The binder, a nanobody, covers a surface of a gammaproteobacterial exopolyphosphatase built mostly from β-strands, where nonpolar side chains lie among charged ones. All structures and binding effects described here are computational predictions, not measurements.

Target sequence: MPLNESSVAKPQEIAAIDLGSNSFHMVIARVVNGALQILGRLKQRVHLAEGLDKDNYLSEEAMERGLACLSLFAERLQGFSPDSVRIVGTHTLRLAVNSEEFLSRAKHILPYPSKLFPVRKKHA

Starting nanobody: EVKLVESGGGLVQPGGSLRLSCAASGSIIIFILLGWYRQTPGKQRDLVADILASGSTSYGDSVKGRFTISRDNTKNTVYLQMNSLKPEDTAVYYCYGFSFDGRDYWGQGTQVTVSS

Residues are numbered sequentially along each chain, not by an antibody scheme.

## Candidate 1

S54→G + F98→L + D101→G alters two binder loops. In CDR2, S54 makes a backbone hydrogen bond to target R41; in CDR3, F98 lies against target V88, K115 and F117, and D101 grazes R86. Predicted binding is sharply reduced. No reliable bound structure emerges, and the three effects cannot be separated.

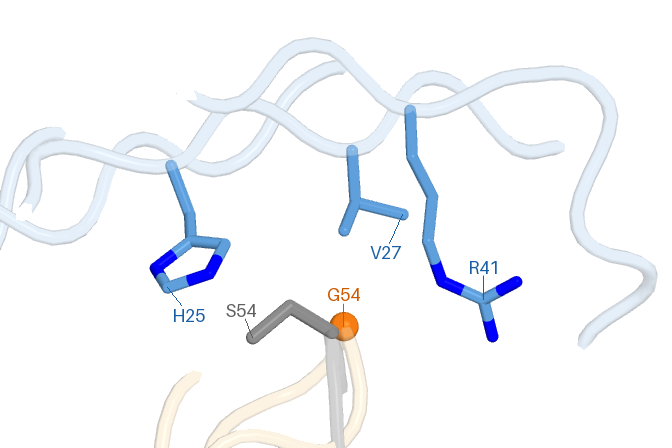
S54→G overlaid on the earlier pose near target H25, V27 and R41, with the old side chain gray, the new residue orange and the target's residues blue. Dashes in these pictures mark polar contacts in a single prediction; a bond that most other predictions lack is treated as absent in the text.

## Candidate 2

I29→L + G102→Q replaces a CDR1 residue with no persistent contact and a CDR3 glycine that brushes target R86. The pair is predicted to weaken binding. L29 reaches target L36 and Q102 rests against R86, but binder I30, N73 and F100 lose target V31, L36 and S84, respectively. These losses may outweigh the gains.

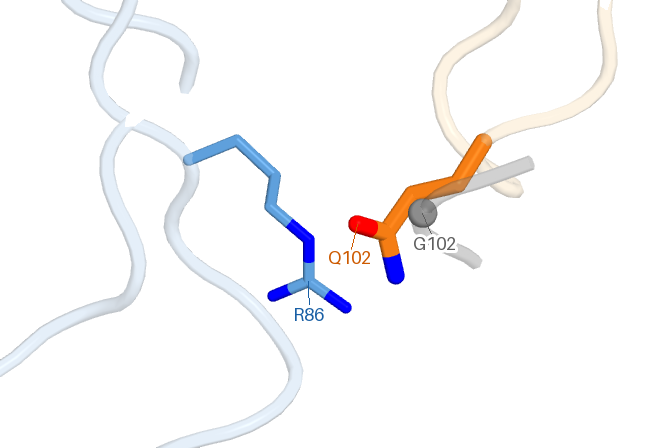
G102→Q beside target R86.

## Candidate 3

I30→S puts a small polar residue in CDR1, where isoleucine touches target V31 and L36. Predicted binding is essentially unchanged, and the starting design is retained. Serine keeps only the L36 contact, suggesting that V31 contributes little here.

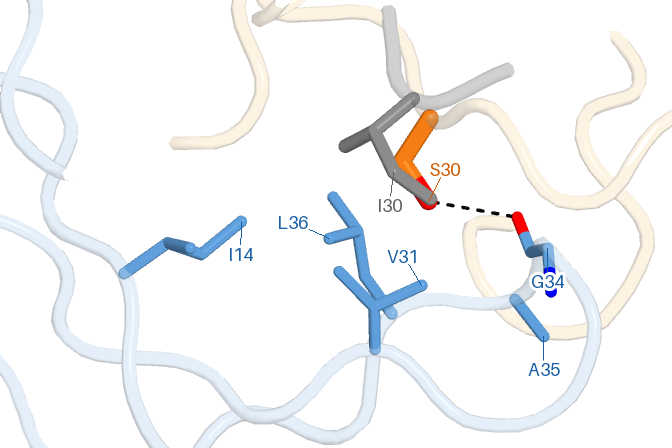
I30→S with target I14, V31 and L36.

## Candidate 4

I32→T + F98→E + D101→A changes CDR1's contact with target R86 and V88, the ring on V88, K115 and F117, and the aspartate near R86. The predicted effect is strongly negative. The nanobody cannot be placed with confidence; polar groups may be costly to bury against V88 and F117, although no mutation is isolated.

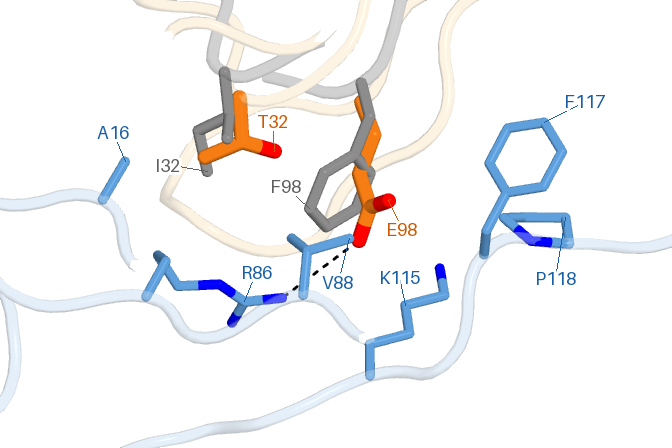
F98→E and I32→T near target R86, V88, K115 and F117.

## Candidate 5

D101→A alone removes the binder carboxylate bordering target R86. It is computed to be unfavorable. A101 forms a backbone hydrogen bond to R86, but the pose shifts, and binder S54 and S56 lose their hydrogen bonds to target R41 and H25. Aspartate may help orient the nanobody through charge attraction or loop shape.

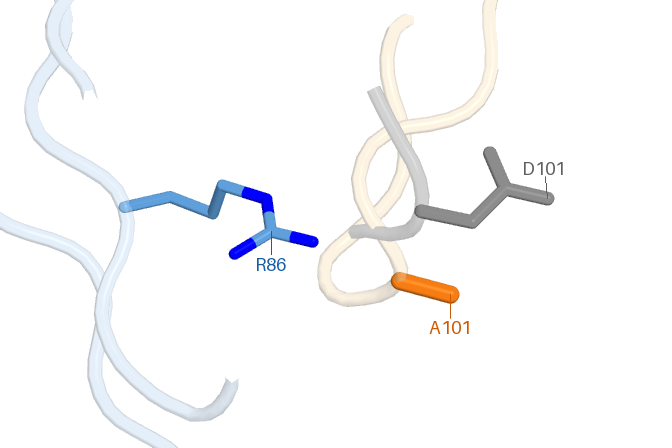
D101→A next to target R86.

## Candidate 6

In I32→V + L52→A + S58→N, binder I32 starts against target R86 and V88, L52 against D18 and V88, and S58 without a stable partner. Predicted binding is improved, making this the best design so far. V32 keeps both contacts, while in CDR2 A52 keeps D18 and N58 lightly meets target T90 and H91. Smaller side chains may let the loops settle closer, but credit belongs to the combination.

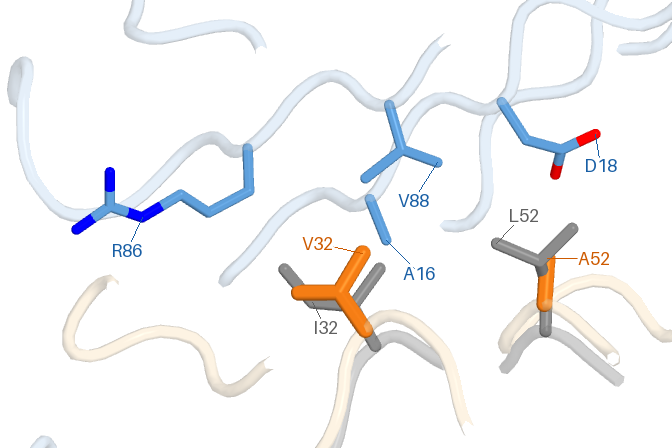
I32→V and L52→A with target A16, D18, R86 and V88.

## Candidate 7

Made on this new background, N58→L replaces the amide skirting target T90 and H91 with a hydrocarbon. The mutation is predicted to weaken binding greatly. There is no dependable pose to explain why, though these polar neighbors plausibly suit asparagine better.

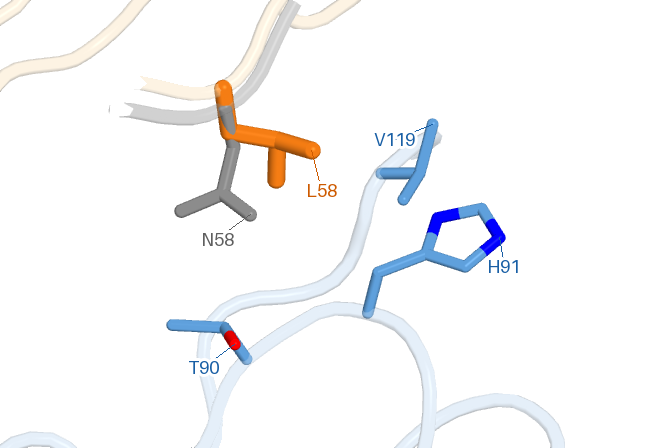
N58→L near target T90, H91 and V119.

## Candidate 8

V32→L + F100→L enlarges the residue on target R86 and V88 and removes a CDR3 ring that spans target I14 to A16 and S84 to R86. The predicted effect is negative. L32 loses V88, and L100 retains only I14 and R86, including the backbone hydrogen bond. Leucine appears to fit both sites less fully, though either mutation could dominate.

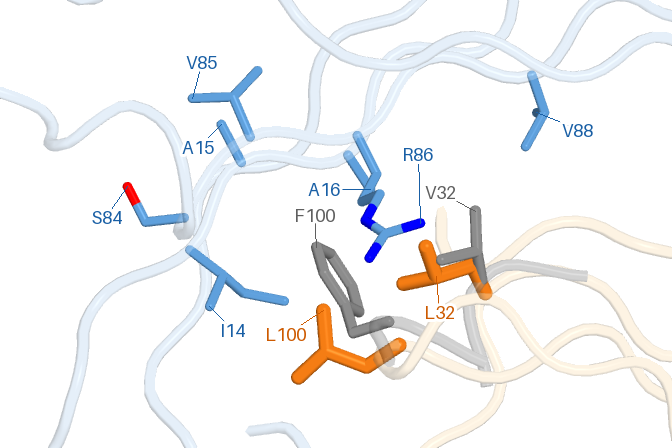
F100→L and V32→L among target I14, A16, S84, R86 and V88.

## Candidate 9

I28→L + S56→Y + D101→P involves all three loops: I28 touches target G34, S56 hydrogen-bonds to D18 and H25, and D101 just reaches R86. The set is computed to be highly unfavorable. No convincing complex results. Tyrosine could crowd the serine's polar site, or proline could distort CDR3.

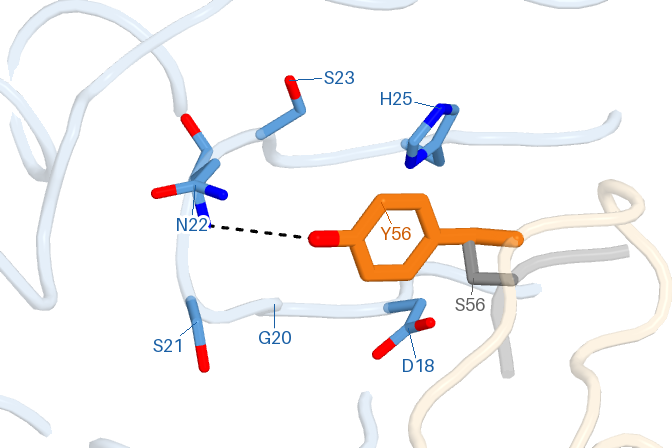
S56→Y near target D18, S23 and H25.

## Candidate 10

S54→G alone removes a serine that now hydrogen-bonds to target D18, rests on H25 and makes a backbone hydrogen bond to R41. Predicted binding is reduced. Glycine offers only a backbone hydrogen bond to H25, and binder N73 loses target L36. The serine hydroxyl probably helps anchor CDR2.

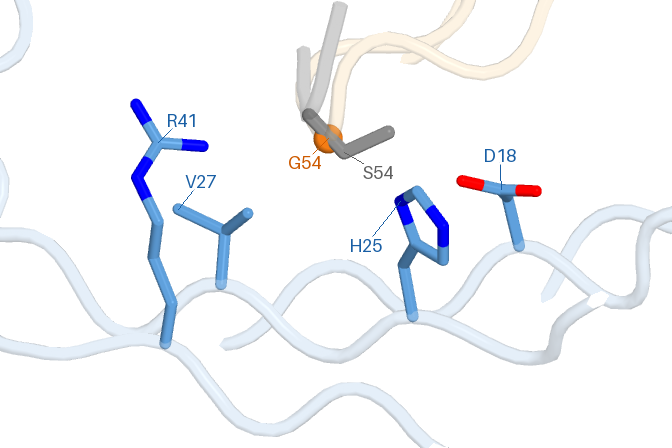
S54→G with target D18, H25, V27 and R41.

## Candidate 11

F98→Y adds a hydroxyl to the binder ring lying on target V88, K115 and F117. It is predicted to strengthen binding and is carried forward. Tyrosine keeps those partners and also reaches R86, while binder I30 gains target A35. The likely advantage is preserved aromatic packing with a polar tip suited to a charged neighbor.

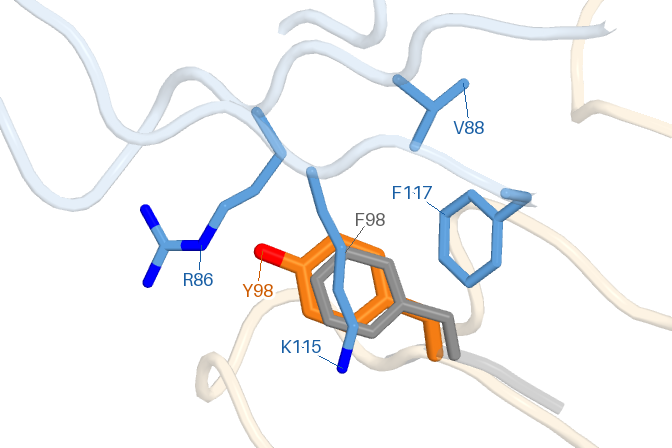
F98→Y against target R86, V88, K115 and F117.

## Candidate 12

A53→V + Y98→L + F100→R changes a CDR2 alanine loosely adjoining target A16, V27 and L36, along with the rings covering the V88 and I14 patches. Predicted binding is greatly reduced. Without a trustworthy pose the cause is uncertain, but both rings are gone, and arginine would bring positive charge close to target R86.

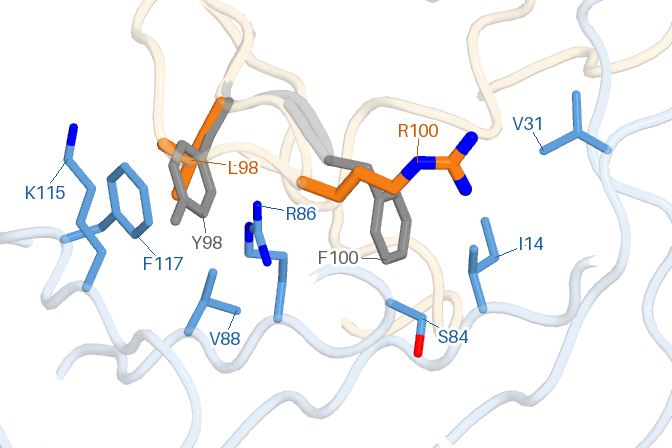
F100→R and Y98→L overlaid on the earlier pose, with target I14, R86, V88 and F117.

## Candidate 13

I29→L now appears alone, at a binder position still lacking steady contact. The predicted effect is negative. Leucine again meets target L36, while binder I30 loses target V31, G34 and A35. Despite gains elsewhere, the new contact seems to come at the cost of CDR1's placement.

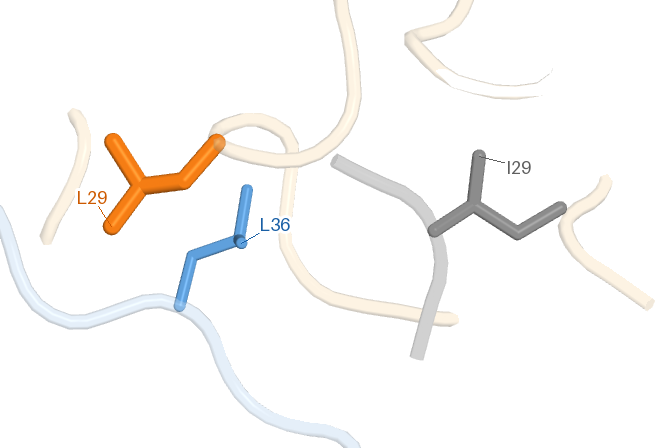
I29→L beside target L36, with the old binder overlaid on the new pose.

## Candidate 14

D101→L substitutes a nonpolar side chain for the aspartate at the edge of target R86. This is computed to be strongly unfavorable. Like alanine, leucine makes a backbone hydrogen bond to R86, and here binder I30 loses target V31, G34 and A35. Both replacements remove a negative charge, which may matter more than aspartate's slight contact implies.

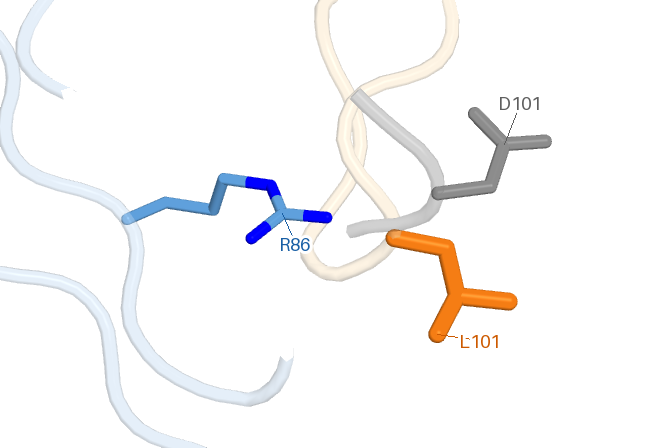
D101→L alongside target R86.

## Candidate 15

S54→N + F100→L + D104→G replaces the serine bonded to target D18, the ring between I14 and R86, and a CDR3 aspartate salt-bridged to K115. Together they are predicted to weaken binding severely. No reliable pose is found, perhaps because several anchors are disturbed at once.

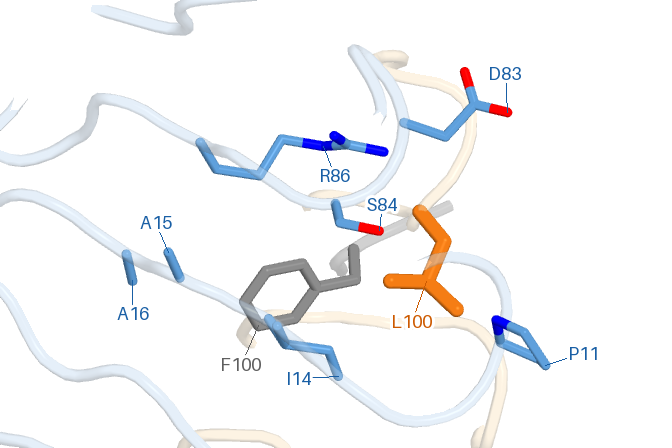
F100→L near target I14, A15, A16 and R86.

## Candidate 16

A53→L + G102→Q enlarges two binder residues with marginal contacts, A53 near target A16, V27 and L36, and G102 near R86. The pair is computed to be favorable and is kept. L53 now sits firmly against that nonpolar patch, and Q102 lies against target R86 and P113. Filling space beside the patch plausibly helps, but neither mutation is tested alone.

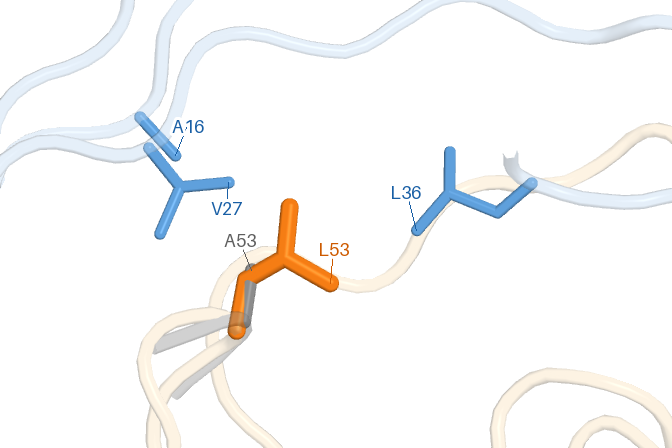
A53→L with target A16, V27 and L36.

## The resulting design

Candidate 16 is the best overall. It carries I32→V + L52→A + A53→L + S58→N + F98→Y + G102→Q, and its predicted binding is greatly improved over the start.

Final nanobody: EVKLVESGGGLVQPGGSLRLSCAASGSIIIFVLLGWYRQTPGKQRDLVADIALSGSTNYGDSVKGRFTISRDNTKNTVYLQMNSLKPEDTAVYYCYGYSFDQRDYWGQGTQVTVSS

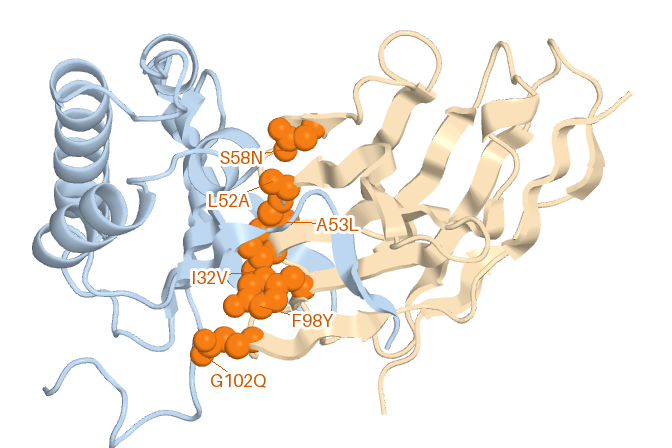
The final complex, with the target pale blue, the binder pale orange and side chains that differ from the start as orange spheres.

The predictions favor an aromatic CDR3 core: tyrosine at binder position 98 over target V88, K115 and F117, and phenylalanine at 100 between I14 and R86. Acidic binder residues flank this core, D101 near target R86 and D104 paired with K115. The binder framework extends the interface, with Y37, R45, D46, L47 and W106 along target P118 to K121.

Elsewhere, the favored combinations place compact side chains at binder positions 32 and 52, leucine at 53 against the nonpolar patch, and polar amides at 58 and 102. Serine is preferred to glycine at 54, where it bonds to target D18, while position 30 tolerates serine. The predictions argue against leucine at 29 or 58, nonpolar replacements for D101, and combinations that remove the ring at 98 or 100.